The surface that this nanobody covered on limonene-1,2-epoxide hydrolase was built from largely hydrophobic strands, parts of the neighbouring helices, and loops bearing several charged side chains. All structures and outcomes described here were computed predictions, and none was measured in a laboratory.

Target sequence: MTNNKRTIQKYMEGFRETDREKIQSCLTDDVEWEIPGLFHSRGRAAFNNHIVDPGFAGNPIISVTRMTEENDVVIAEGTVLATREDGTSLPLAFCDVFELENGKIRRLTSYLMETGKPASCSGV

Starting nanobody: QLQLVESGGGLVQAGGSLRLSCTASGSNGSLGWFRQGPGKEREFVAVITGGNGETYYVDSVKGRFTISRDNAKNTLYLQMNSLKSEDTAVYYCAALYFTLGFVPYWGKGTRVTVSS

In silico complex, binder last:
């Protein structure tokens, strides 16, 4: 396992534990987080504002099914099962693209899709 | 259960102002506004985070739009000033769920038309 992949493992464990210090230790000071079509944030402090969402109860169940690396880019794929504060489940599939600098995350692009929805609203 | 109900849309002349409201019962998390203009994809407008109440805006509305929330009333607001014709859109309130990324949940929308 490469040093970059170890950083991503630690990052994911930080989210599993809701451990802000562990997550922050994986980031550069000027880390960028982009969620395509939604928003872009810059800086460790802005990233920290998104780590713990009070709209959820408990800790997420995160399964990383594959990590692929080329140069200093790691792509992590997997699933998250989160519980909303009202007790309802939010099952997600993710594909996160991590660009690393000196073993720390410099840029993160997040692709998420909710799973477990009804097959289609149009499929009446 | 989460319920998102927008109001406050309407017809306004360019340079004018509108205030959108969204009753967002059942959410303590991050809330935001998105919009969909004619023939366009839905785009991000603004978000206010659930934790410390920080706000973020798309560049095209910075300085003109202000997002705020009143937790006692479970109400999200978007104050829109100095409106331009390109602001014409259906505006959607959204509950935003952060875990490893972002999943929005939408209201039904409220229409804003800016005439020149």
């Amino acid at each position: 396992m490469t040093n970059n992949k170890r950083t991503i493992q630690k990052y994911m464990e930080g989210f599993r534990e809701t451990d802000r210090e562990k997550i922050q230790s994986c980031l550069t000071d000027d880390v960028e987080w982009e969620i395509p079509g939604l928003f872009h944030s810059r800086g460790r402090a802005a990233f920290n504002n998104h780590i713990v969402d009070p709209g959820f109860a408990g800790n997420p169940i995160i399964s990383v099914t594959r990590m692929t690396e080329e140069n200093d880019v790691v792509i992590a794929e997997g699933t998250v099962l989160a519980t909303r504060e009202d007790g309802t489940s939010l099952p997600l599939a993710f594909c996160d693209v991590f660009e690393l600098e000196n073993g720390k995350i410099r840029r993160l692009t997040s692709y998420l899709m909710e799973t477990g929805k009804p097959a289609s609203c149009s499929g009446v | 259960q989460l319920q998102l109900v927008e109001s406050g849309g309407g017809l306004v002349q360019a340079g004018g102002s509108l205030r959108l409201s969204c009753t967002a019962s059942g959410s303590n998390g991050s809330l935001g506004w998105f919009r969909q203009g004619p023939g366009k994809e839905r785009e991000f407008v603004a978000v206010i985070t659930g934790g410390n109440g920080e706000t973020y805006y798309v560049d095209s509305v910075k300085g003109r739009f202000t997002i705020s929330r009143d937790n006692a009333k479970n109400t999200l607001y978007l104050q829109m000033n100095s409106l331009k014709s390109e602001d014409t859109a259906v505006y959607y309130c959204a509950a935003l769920y952060f875990t490893l990324g972002f999943v929005p949940y939408w209201g039904k929308g409220t229409r804003v038309t800016v005439s020149s």

Residues were numbered sequentially along each chain, without an antibody numbering scheme. Each round made one substitution in the incumbent, the best binder so far, and compared the two.

The first round, Y105V, was predicted to be a neutral change. The binder's Tyr105 had hydrogen-bonded to the target's Arg84 and Glu114, whereas valine found no steady contact. Those bonds apparently added little, perhaps because water could satisfy the charged groups equally well. The starting design remained the incumbent.

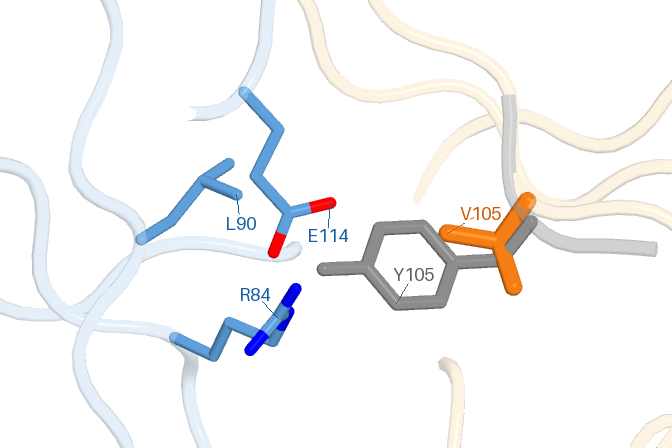
Y105V, with the old side chain in gray, the new one in orange, and the target's Arg84, Leu90 and Glu114 in blue. These views use one predicted model apiece and draw its polar contacts as dashes; the text follows the consensus of the predictions, so the two can differ.

Once N28V was made, the binder was expected to grip more loosely than the incumbent. Its Asn28 had rested against the target's Glu85 and formed hydrogen bonds with it, including one involving the backbone. The variant could not be placed reliably, plausibly because a valine side chain offers a carboxylate no donor.

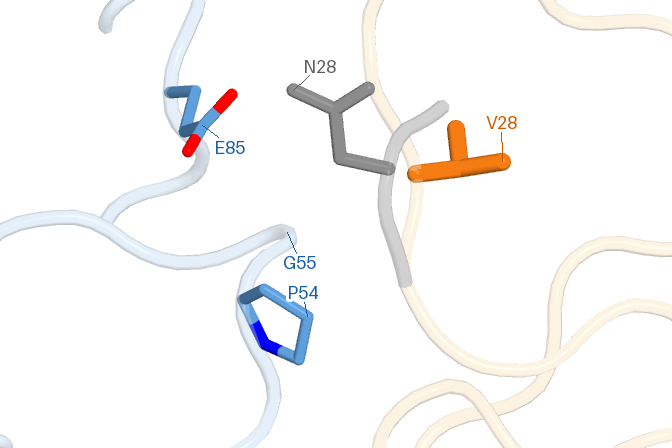
N28V beside the target's Pro54, Gly55 and Glu85.

Given L96F, the expectation was diminished binding. The binder's Leu96 had only grazed the target's Asp53, and with phenylalanine the arrangement of the complex became uncertain. So slight a contact did not explain the loss.

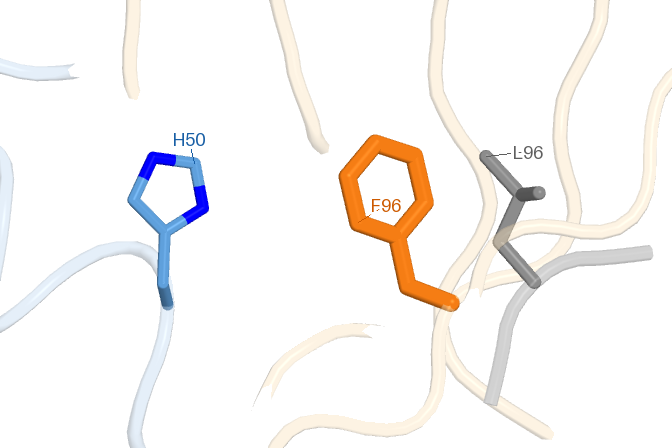
L96F near the target's His50.

The computed verdict on V103M was reduced binding. The binder's Val103 had nestled against Leu92 and Leu112 on the target's strands. Methionine, although also hydrophobic, yielded no dependable binding geometry, which suggested that a compact side chain suited this patch better than a long, flexible one.

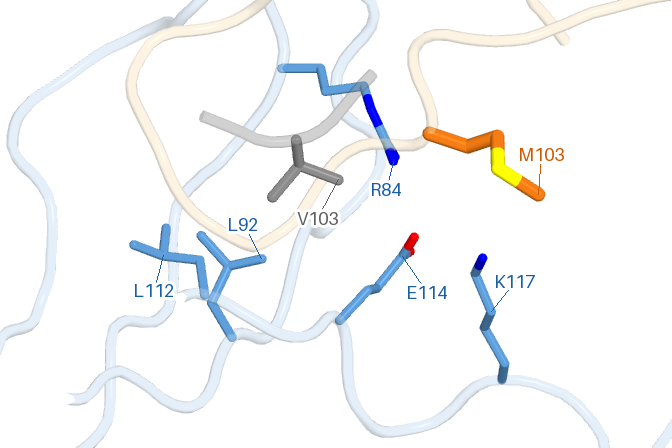
V103M overlaid on the incumbent's pose, with target residues including Leu92 and Leu112.

L96K probably made a worse binder, according to the prediction. Lysine might have paired with the target's Asp53, which leucine had brushed, but no well-defined complex emerged. As both an aromatic and a charged replacement had fared worse, leucine may have helped to shape the binder's own loop.

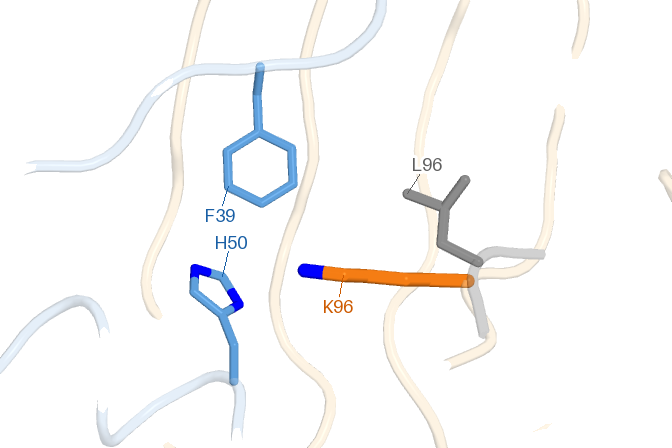
L96K overlaid on the incumbent's pose, near the target's Phe39 and His50.

With T49F in place, the modelled grip was tighter than the incumbent's. The binder's Thr49 had scarcely reached the target's His50, while phenylalanine lay against Phe39, Asn49 and His50. The ring probably filled unused space between a target strand and helix, where it had aromatic neighbours. This variant became the incumbent.

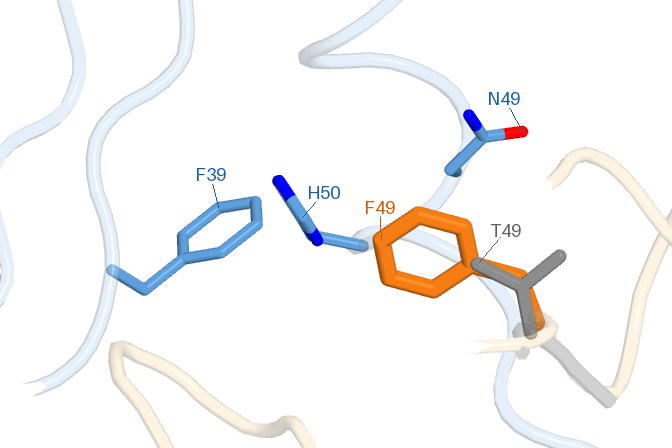
T49F with the target's Phe39, Asn49 and His50.

For L100G, weaker binding was expected. The binder's Leu100 had occupied a hydrophobic pocket formed by the target's Met12, Phe15, Ile62, Val80 and Phe94. Glycine offered only a backbone hydrogen bond to the target's Ser110, while the binder's Ser30 gained a hydrogen bond to the target's Asp53. These polar contacts apparently could not compensate for an emptied pocket.

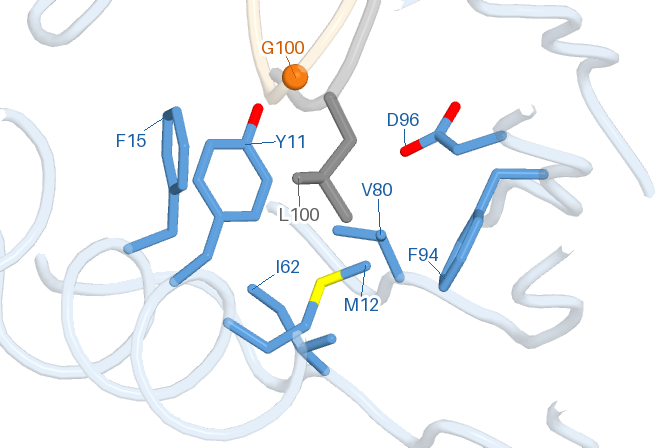
L100G among target residues including Met12, Phe15, Ile62, Val80 and Phe94.

The verdict on G29R was greatly reduced predicted binding. The binder's Gly29 had lightly touched the target's loop residues Asp53, Pro54, Gly55 and Glu85, and the arginine variant could not be positioned with confidence. Despite the nearby acids, there may have been too little room, or the backbone may have needed glycine's flexibility.

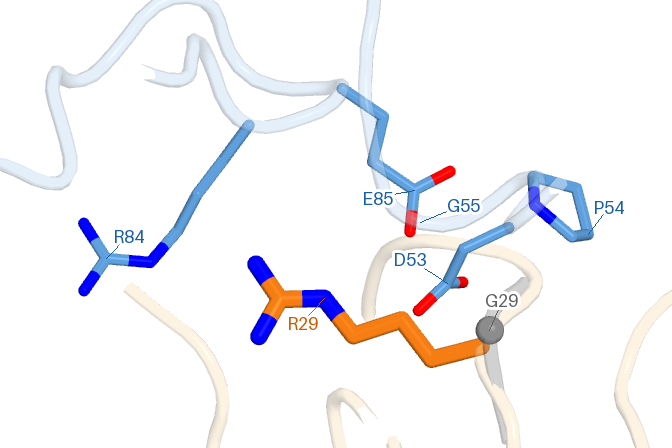
G29R overlaid on the incumbent's pose, with the target's Asp53, Pro54, Gly55, Arg84 and Glu85.

S30D was judged, by computation, likely to make a far worse binder. The binder's Ser30 had been just within reach of the target's Asp53, and aspartate left the binding mode unresolved. Repulsion between neighbouring carboxylates was a plausible contributor.

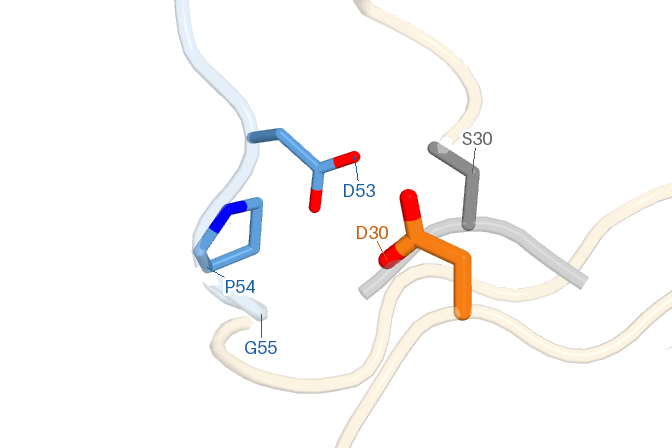
S30D beside the target's Asp53, Pro54 and Gly55.

Once F98D was made, the predicted hold on the target was far looser. The binder's Phe98 had leaned on the target's His50 and made a backbone hydrogen bond to Asp53. No reliable complex was obtained with aspartate, probably because it removed the ring's packing and brought negative charge near an acidic loop residue.

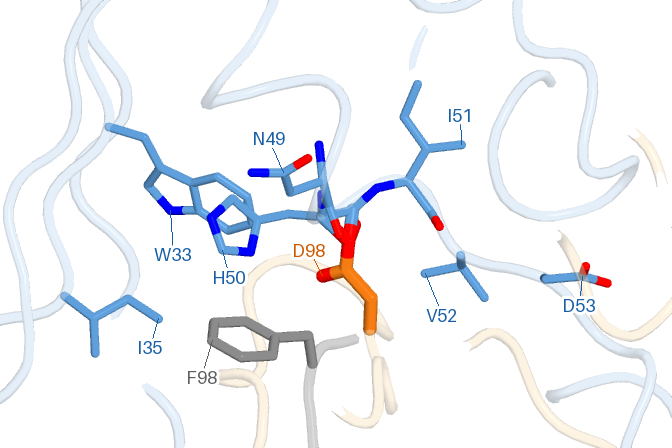
F98D with target residues including Trp33, Ile35, His50 and Asp53.

Given F102A, greatly improved binding was expected. The binder's Phe102 had contacted the target's Ile35 and Leu38, and alanine kept only Ile35. Elsewhere, the binder's Val47 and Pro104 gained packing against the target's Phe39 and Leu38 respectively, and its Tyr56 gained a hydrogen bond to the target's Asn49, although its Phe44 lost Leu38. The bulky ring had perhaps kept the surrounding surfaces from settling together. F102A joined T49F in the incumbent.

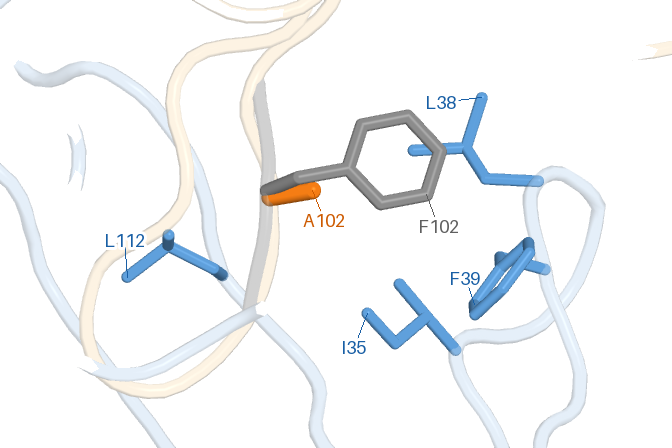
F102A with the target's Ile35, Leu38, Phe39 and Leu112.

On E54A, the computed verdict was improved binding. The binder's Glu54 had lain against the target's Asn49, which alanine hardly reached. The binder's Ser30 gained a hydrogen bond to the target's Asp53, while its Phe98 exchanged a backbone bond to that residue for packing against the target's Trp33 and Phe39. The binder's Tyr97 and Val103 lost the target's Gly55 and Leu92 respectively. Shedding a charge that made no salt bridge to the target may have allowed a better overall fit, and E54A was carried forward.

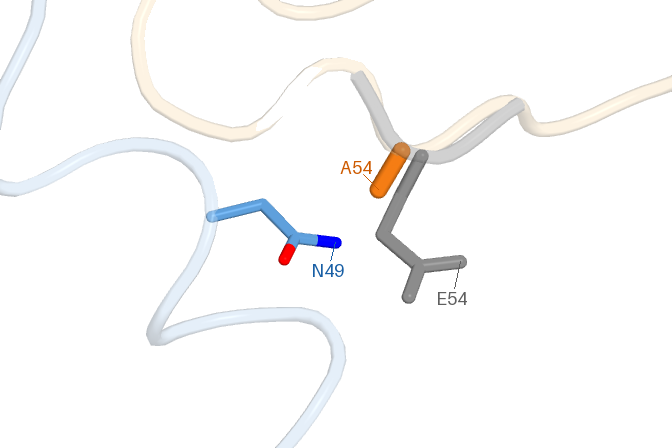
E54A beside the target's Asn49.

S30K was predicted to make a far worse binder. It removed the serine hydroxyl that now bonded to the target's Asp53, and the variant had no trustworthy placement. Since both charges had fared badly at this binder position, small size probably mattered more than charge complementarity.

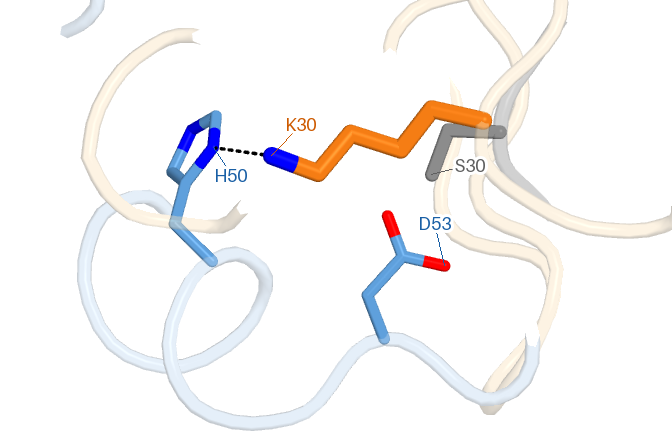
S30K near the target's His50 and Asp53.

After Y97Q, the binder was expected to grip far more loosely than the incumbent. Its Tyr97 had fitted against the target's Phe56, Arg84 and Leu90, whereas glutamine left the binder's position in doubt. An amide presumably could not replace a broad ring among aromatic, cationic and aliphatic partners.

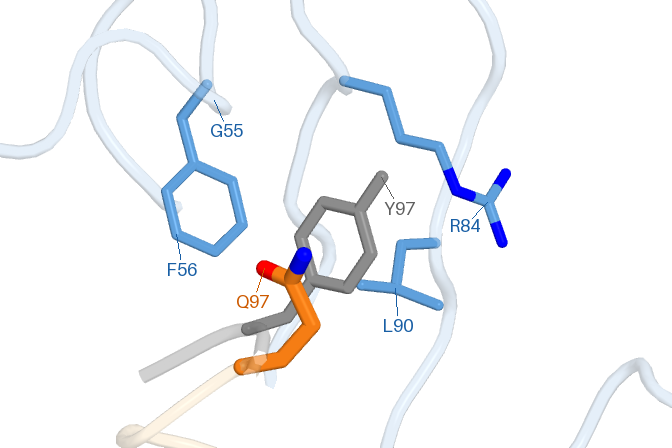
Y97Q overlaid on the incumbent's pose, with the target's Gly55, Phe56, Arg84 and Leu90.

With L100F, the expectation was sharply diminished binding. Of the target's pocket residues that had surrounded leucine, phenylalanine retained only Val80, and the binder's Ala102 lost the target's Ile35. The pocket seemed to select for shape as well as hydrophobicity: glycine left it empty, and a rigid ring fitted it poorly.

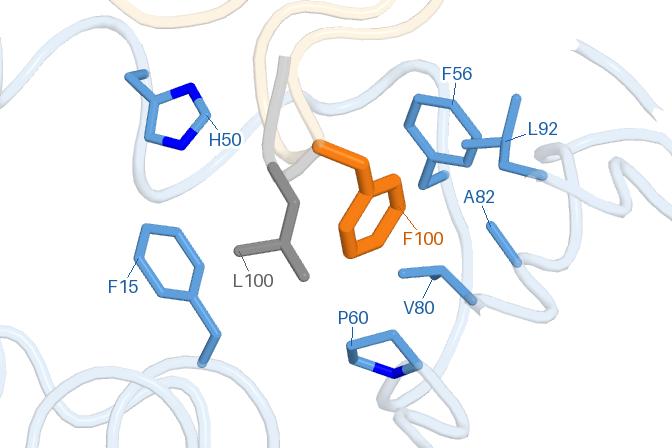
L100F with target residues including Phe15, Phe56, Val80 and Leu92.

The modelled verdict on G50A was much reduced binding. The binder's Gly50 had skimmed the target's Asp53 and Pro54. Alanine pressed against Pro54, but the hydrogen bond from the binder's Ser30 to Asp53 disappeared. Even a methyl group may have wedged the loops apart or strained a backbone suited to glycine.

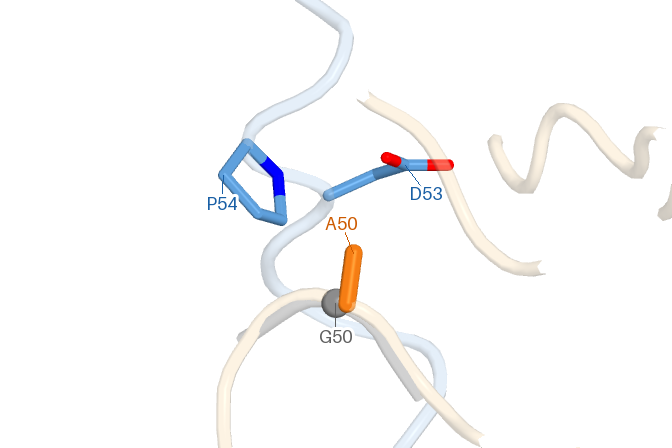
G50A beside the target's Asp53 and Pro54.

N52D probably gave a worse binder, by the prediction. The binder's Asn52 had both packed against and hydrogen-bonded to the target's Asn49. Aspartate kept only a marginal contact, and the binder's Phe98 lost the target's Trp33. With size almost unchanged, the missing amide donor or the added charge was the likely cause, and the incumbent stood.

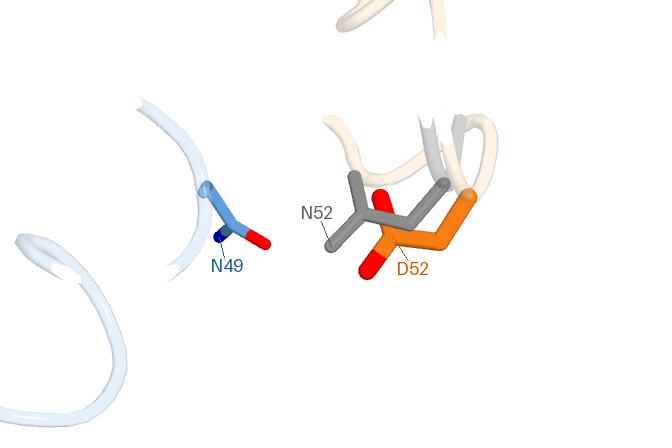
N52D beside the target's Asn49.

The best design of the series carried T49F, E54A and F102A. It ranked far above the starting nanobody, and its interface was predicted with confidence.

Final nanobody: QLQLVESGGGLVQAGGSLRLSCTASGSNGSLGWFRQGPGKEREFVAVIFGGNGATYYVDSVKGRFTISRDNAKNTLYLQMNSLKSEDTAVYYCAALYFTLGAVPYWGKGTRVTVSS

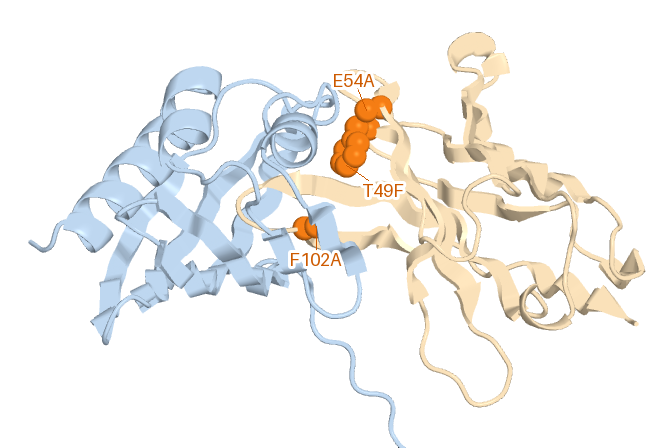
The whole final complex, with the target in pale blue, the binder in pale orange, and the side chains from T49F, E54A and F102A as orange spheres.

Taken together, the predictions favored a binder with a well-fitted hydrophobic core to its interface. That meant leucine at position 100 for the pocket around the target's Phe15 and Val80, an aromatic ring at 97 against the target's Phe56, Arg84 and Leu90, and rings at 49 and 98 against its Phe39 and His50. Close by, they preferred modest bulk on the binder, with leucine at 96, alanine at 102 and valine at 103.

Around that core, they favored neutral hydrogen-bonding groups, with the binder's Asn28, Ser30 and Asn52 meeting the target's Glu85, Asp53 and Asn49 respectively, while the bonds of its Tyr105 appeared dispensable. Glycine suited binder positions 29 and 50 beside the target's Asp53 and Pro54, and alanine sufficed at 54. The features to avoid in the binder were charge at 30, 52, 54, 96 or 98, larger residues in place of those glycines, and phenylalanine at 96, 100 or 102.